# Side-chain swaps in a nanobody against a YacP-like NYN domain protein

The target is a bacterial YacP-like NYN domain protein: MVKYIVDGHNTINSIPDYIYILEKNYPNCLERIIDDCENYSLKKKIKIHLIFDGNQPFQIPQTNKDLNIFFSGNQKDADTIIIEKAKSMKNAIIITNDKDLRRQIVSFGCKYLSPDEFYDLIISKNKKTSKSNELNAKKTGLSIQEAHWWKKEMLKEINKKEKK

The starting nanobody, numbered sequentially along its chain: QVQLVESVGGLVQPGDSLRLSCAASGPTPRPYTMAWFRQVPGKEREFVSHISSAGFTRYADSVEGRFTISRDSAKRTVYLQMNTLAPEDTAAYYCAASDRFVEEPSSLGNWDSWGQGTLVTVSS

Predicted complex (target, then binder):
Amino acid sequence: MVKYIVDGHNTINSIPDYIYILEKNYPNCLERIIDDCENYSLKKKIKIHLIFDGNQPFQIPQTNKDLNIFFSGNQKDADTIIIEKAKSMKNAIIITNDKDLRRQIVSFGCKYLSPDEFYDLIISKNKKTSKSNELNAKKTGLSIQEAHWWKKEMLKEINKKEKK
Amino acid sequence: QVQLVESVGGLVQPGDSLRLSCAASGPTPRPYTMAWFRQVPGKEREFVSHISSAGFTRYADSVEGRFTISRDSAKRTVYLQMNTLAPEDTAAYYCAASDRFVEEPSSLGNWDSWGQGTLVTVSS
Repeated sequence: MVKYIVDGHNTINSIPDYIYILEKNYPNCLERIIDDCENYSLKKKIKIHLIFDGNQPFQIPQTNKDLNIFFSGNQKDADTIIIEKAKSMKNAIIITNDKDLRRQIVSFGCKYLSPDEFYDLIISKNKKTSKSNELNAKKTGLSIQEAHWWKKEMLKEINKKEKK
Repeated sequence: QVQLVESVGGLVQPGDSLRLSCAASGPTPRPYTMAWFRQVPGKEREFVSHISSAGFTRYADSVEGRFTISRDSAKRTVYLQMNTLAPEDTAAYYCAASDRFVEEPSSLGNWDSWGQGTLVTVSS
């Protein structure tokens, strides 16, 4: 049973974290929201339909069966797809800030949440800082002793080959 | 909290192929965002490839077309298939993991956990 039907572009354009990525790289933004929805679907064991306007801009890897991604193409818009799904999936919650869409789906008996409310549900609050992670990464690099050992082992392997 | 264990590397000839694996063990059932980095002595770790939780991949320019990152069907092990190896690919290879999407995979600070590294030597 589908739990959420997500108005994809409306959600992207409503969330500062997504807008920041969108302004730099549209494909990267699509990858991010798809990843977020995939992780949440797996974590909560729920079905999500993620709906975008327009044509699919690049190849999307096969996700788990509980996340379905739809592109409306040239002949429909995302609102049309969302409305059709809302009529058949009355227990689903529609994610959008679009007031006209909200009015229509409420007339079918459906509920909605804002993109902000949905984003709060799907995003982990326990983030490590980039500075802390960078320091940890540098600590796990080769020490001077390890670098000398590695160099020595590599030279041994080269010398073995030449001896043949 | 994620433990990462890389496979044994190897010594190969130029033009050969080698496949590395990295097994992730941890409390979560979801796939991690995983990456491969490499390092030669005296230089910083450099990005090789990553695969996001949903399966999106990226490659450094120097390896694109030759290396392929993939994940097993259980999504616990990540592979790096290295084809057409050259002496400049000689390095210690490290896997890395993050529990979230990584927008800048080449940035070392975005990765939460690291493997111990494995040596790959391509003879000259």

All structures and binding outcomes here are computed predictions, and none has been measured.

1. What does G109Q do in CDR3? The binder's G109 hydrogen-bonds through its backbone to the target's N133. Predicted affinity stays about level, so the starting design remains the current lead. Glutamine finds no lasting partner, and the binder shifts and sheds some framework contacts, suggesting that these and the N133 bond contribute little.

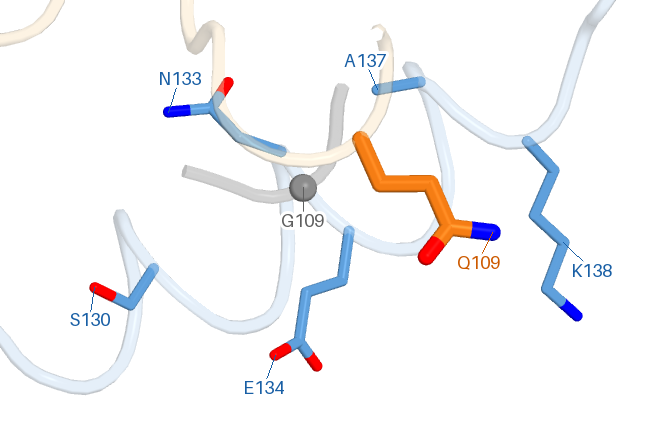
G109Q near target N133 and A137, with the old side chain gray, the new one orange and target residues blue. Throughout, dashed lines are the polar contacts of just the one model drawn; the discussion ignores those that don't recur across predictions.

2. How does E103P fare? This CDR3 glutamate lies against target I21 and forms a salt bridge with R32. Predicted affinity falls, and the mutant has no reliably modelled binding position. Proline removes the charge and constrains the backbone, either of which could unsettle the loop.

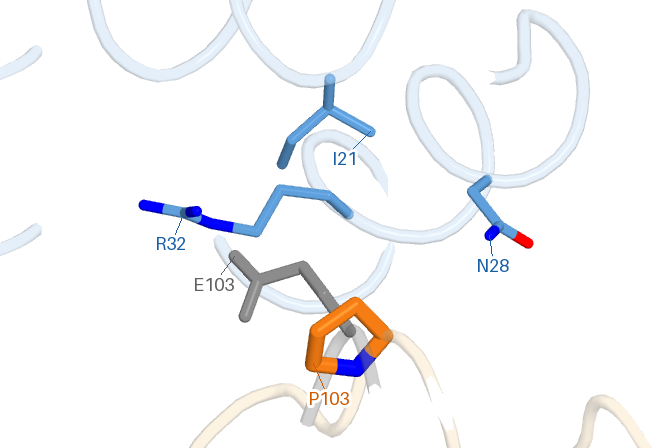
E103P with target I21, N28 and R32.

3. What happens with R58K in CDR2? The binder's arginine hydrogen-bonds to target N28 and pairs with E31. The prediction hardly changes, and the swap is not kept. Lysine holds neither contact, but the binder moves so that its R30 forms salt bridges with target D35 and E38, which may compensate.

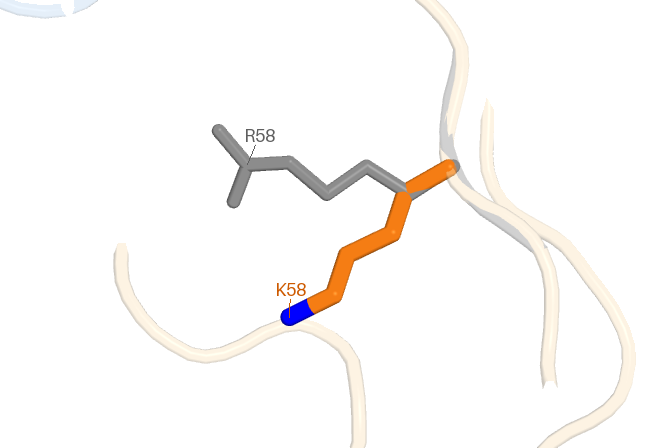
R58K with the old binder overlaid on the new pose and no target residue near enough to draw.

4. What is the effect of S53D? This CDR2 serine hydrogen-bonds to target N39 and, through its backbone, to D35. Predicted affinity is much the same, leaving the current lead in place. Aspartate bonds to both the side chain and backbone of N39, and binder Y32 gains contacts with target D35 and D36. Losing the backbone bond to D35 and some framework contacts may cancel those gains.

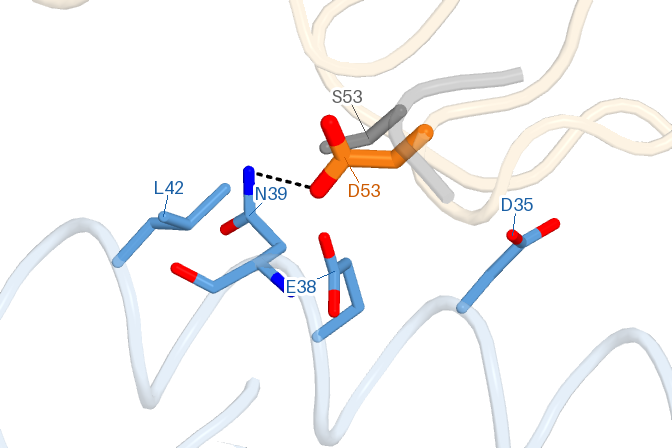
S53D with target D35, E38, N39 and L42.

5. How do A54K/F56N/F101H work together? In CDR2, A54 touches target D35 and E38, with a backbone bond to D35, while F56 nestles among target E31, I34, F58, I60 and P61. In CDR3, F101 rests against target E31, R32 and D35. The mutant comes out far behind in the prediction, with no dependable docking arrangement. Stripping the ring from a largely hydrophobic patch at binder position 56 is a plausible cause, though the swaps cannot be separated here.

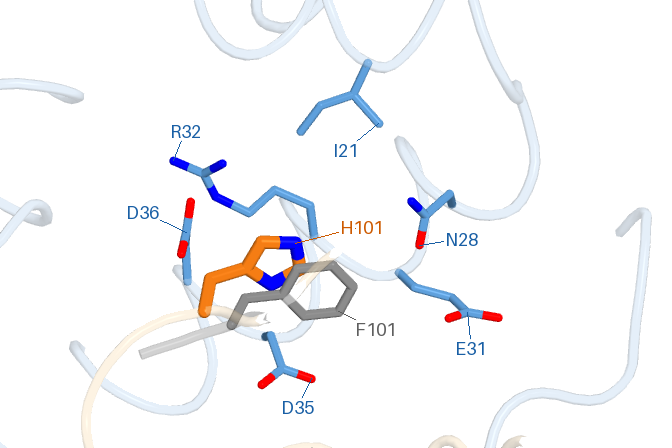
F101H overlaid on the earlier design's pose, near target E31, R32 and D35.

6. Does D112H change anything? The binder's D112, in CDR3, hydrogen-bonds to target N133. The mutant roughly ties in the prediction and is set aside. Histidine only grazes N133, and as the binder shifts, its CDR2 bonds to target D35 give way to contacts from S52 to target E31 and from R30 to target E38. Again, the N133 bond looks dispensable.

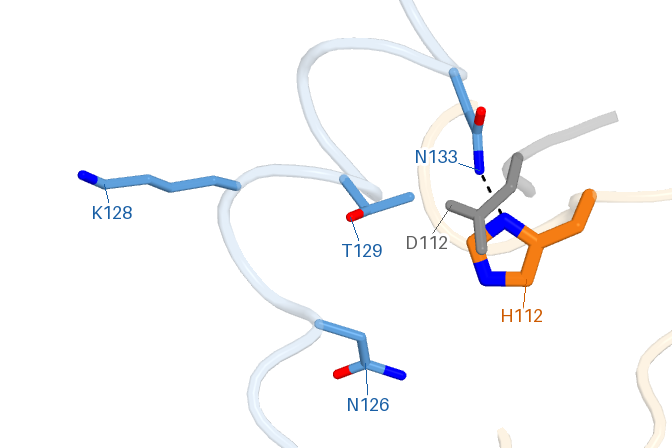
D112H with target N126, K128, T129 and N133.

7. What about F56D on its own? The binder's ring sits between the target helix carrying E31 and I34 and the loop carrying F58, I60 and P61. Predicted affinity falls steeply, and no convincing pose emerges. Aspartate probably cannot cover this greasy surface, and it would put a negative charge near target E31.

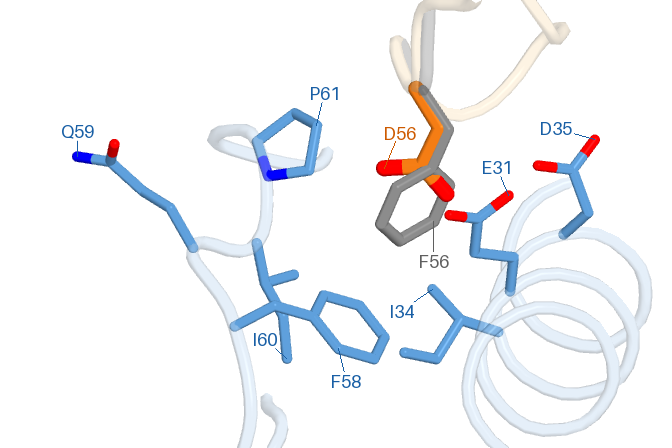
F56D overlaid on the earlier design's pose, with target E31, I34, F58, I60 and P61.

8. What follows from S52Y? The small CDR2 serine hydrogen-bonds to target D35. The swap is expected to reduce affinity, and the binder's placement becomes uncertain. Tyrosine also has a hydroxyl, but at the end of a long ring it is probably poorly placed to make the same bond.

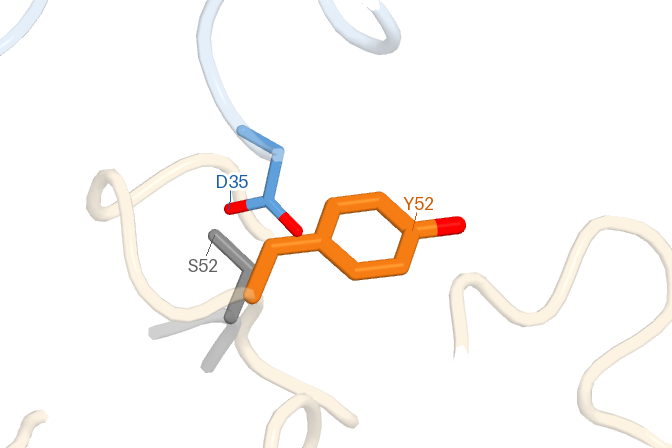
S52Y beside target D35.

9. How does S52T/G55D/L108A compare? In CDR2, S52 bonds to target D35 and G55 brushes P61, while L108 in CDR3 leans on target A137. The mutant comes out behind in the prediction. With no trustworthy pose to inspect, the cause could be the branching at 52, the lost flexibility and added charge at 55, or the smaller side chain at 108.

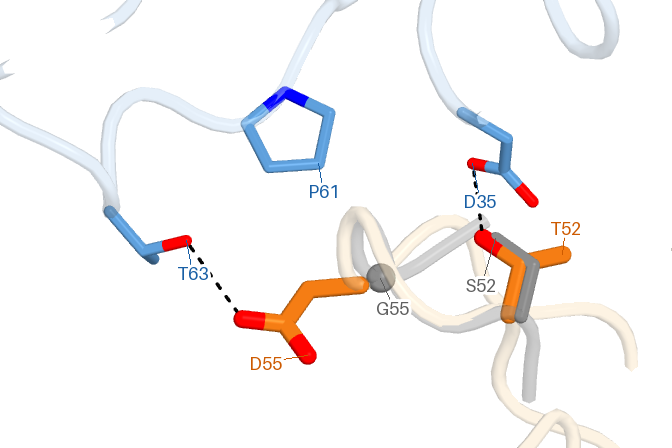
G55D and S52T with target D35, P61 and T63.

10. What does F101T do alone? The CDR3 phenylalanine lies across target E31, R32 and D35. Predicted affinity rises, and this mutant becomes the current lead. Threonine hydrogen-bonds to target D36 and N39, and binder D99 gains a salt bridge with target K43, although a few nonpolar contacts elsewhere disappear. This polar helix face may favor a side chain that can donate a hydrogen bond, which phenylalanine cannot.

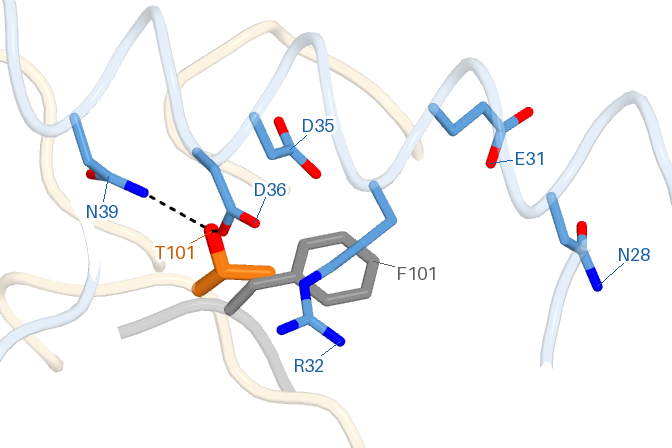
F101T with target R32, D35, D36 and N39.

11. Where does P29S/T101W/N110V take the design? The new T101 bonds to target D36 and N39, while P29 in CDR1 and N110 in CDR3 have no stable target partners. The combination is expected to enhance affinity, and all three swaps carry forward. Tryptophan spreads over target I21, N28, E31, R32 and D35, whereas S29 stays clear and V110 just skims N133. The pose shifts, binder F56 regains target I60, and binder E103 trades target R32 for K24. Tryptophan's broad surface is an appealing explanation, but its contribution is not isolated.

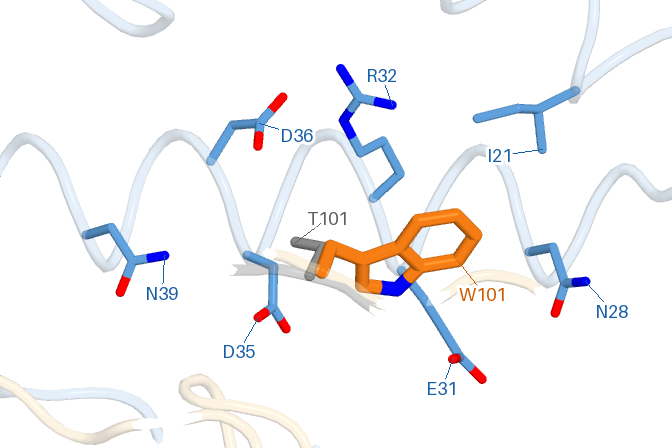
T101W with target I21, N28, E31, R32 and D35.

12. What comes of S52Y/S53N/R58K, all in CDR2? Both serines bond to target D35, S53 also bonds to N39, and R58 engages target N28 and E31. Predicted affinity falls, so the current lead stands. N53 preserves its position's bonds and adds contact with target L42. However, Y52 rests on D35 without a hydrogen bond, and K58 keeps E31 but loses N28. Tyrosine is a likely suspect, since it also lowered predicted affinity alone.

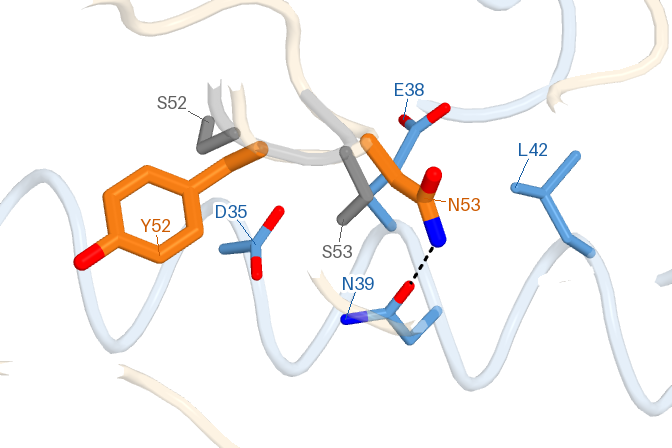
S53N and S52Y with target D35, E38, N39 and L42.

13. How does S53T play out? The binder's serine bonds to target N39 and, by its backbone, to D35. The mutant comes out ahead in the prediction and takes over as the current lead. Threonine keeps the backbone bond and fits against target E38 and N39. Its extra methyl group may improve the fit enough to outweigh losing the N39 hydrogen bond and, as the pose shifts, the salt bridge from binder K75 to target E38.

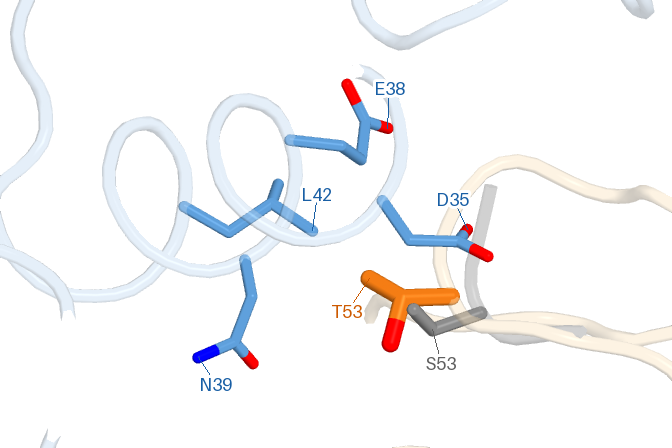
S53T with target D35, E38, N39 and L42.

14. Does G109N make a difference? In the current lead, this CDR3 glycine has no persistent target contact. Predicted affinity is essentially unchanged, and glycine stays. The binder shifts, but asparagine finds no partner either, consistent with a peripheral position.

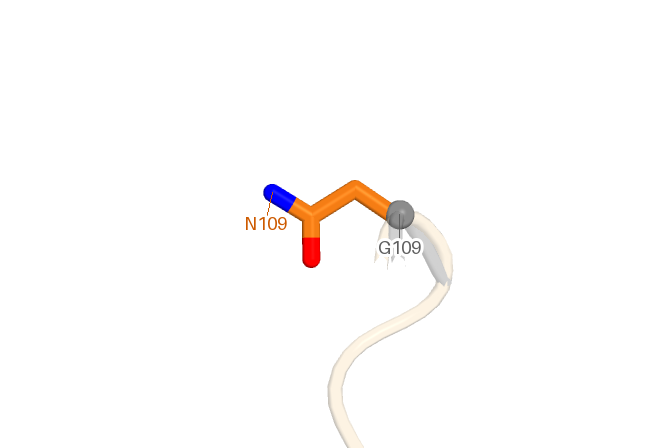
G109N with the old binder overlaid on the new pose and no target residue within drawing range.

15. What is the result of Y32A/F56N/D112S? Y32 in CDR1 now hydrogen-bonds to target D35 and D36 and lies against N39. Binder F56 occupies its patch around target I34, and D112 has no regular partner. Predicted affinity falls sharply. The binder adopts a different pose, with A32 out of contact, N56 only glancing target N28 and S112 skimming N133. Removing either aromatic ring could be responsible.

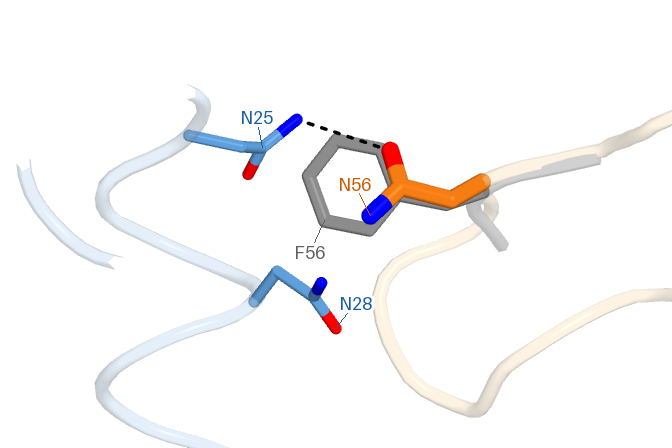
F56N near target N25 and N28, with the old binder overlaid on the new pose.

16. How does F56L perform? The binder's phenylalanine contacts target E31, I34, F58, I60 and P61. The swap is expected to reduce affinity greatly and is discarded. Leucine ends up against target N28, away from the patch, and binder Y32 loses part of its hold on target D35 and D36. Hydrophobicity alone seems insufficient, so the ring's size and flat shape probably matter.

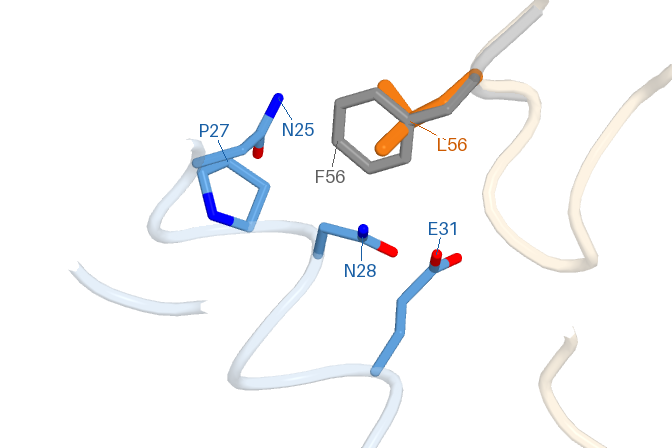
F56L near target N25, P27, N28 and E31, with the old binder overlaid on the new pose.

The best design overall is mutant 13, carrying P29S/S53T/F101W/N110V. It has a confidently modelled interface and comes out far ahead of the start in predicted affinity.

Its sequence is: QVQLVESVGGLVQPGDSLRLSCAASGPTSRPYTMAWFRQVPGKEREFVSHISTAGFTRYADSVEGRFTISRDSAKRTVYLQMNTLAPEDTAAYYCAASDRWVEEPSSLGVWDSWGQGTLVTVSS

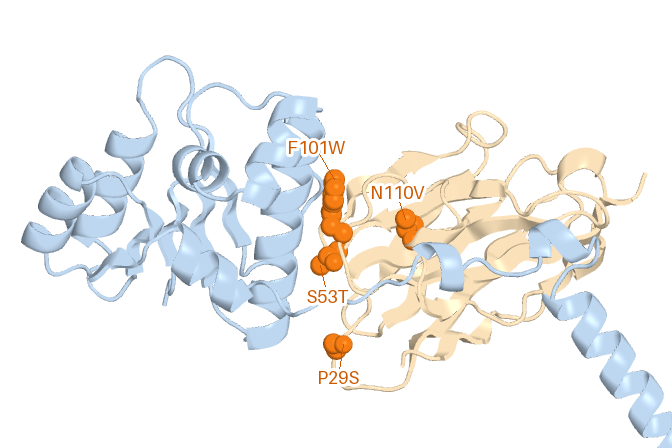
The final complex, with the target pale blue, the binder pale orange and side chains that differ from the start as orange spheres.

The predictions favor a binder that grips the target helix around D35 and covers the neighboring patch of I34, F58, I60 and P61. Phenylalanine at binder position 56 is the clearest requirement, since every mutant replacing it falls far behind in the prediction. Beside the helix, the favored CDR2 side chains are small: serine at 52 to bond with target D35, and threonine at 53 to fit against E38 and N39. Binder A54 and Y32 add bonds to this helix, though neither was swapped alone.

At binder position 101, both favored residues can donate a hydrogen bond. In the final model, tryptophan bonds to target D35 while covering I21, N28 and R32. Binder R58 and E103 pair with target E31 and K24, although lysine at 58 was tolerated on its own, and positions 109 and 112 seem to matter little. The predictions argue against losing the ring at 56, placing bulky tyrosine at 52 or introducing proline at 103.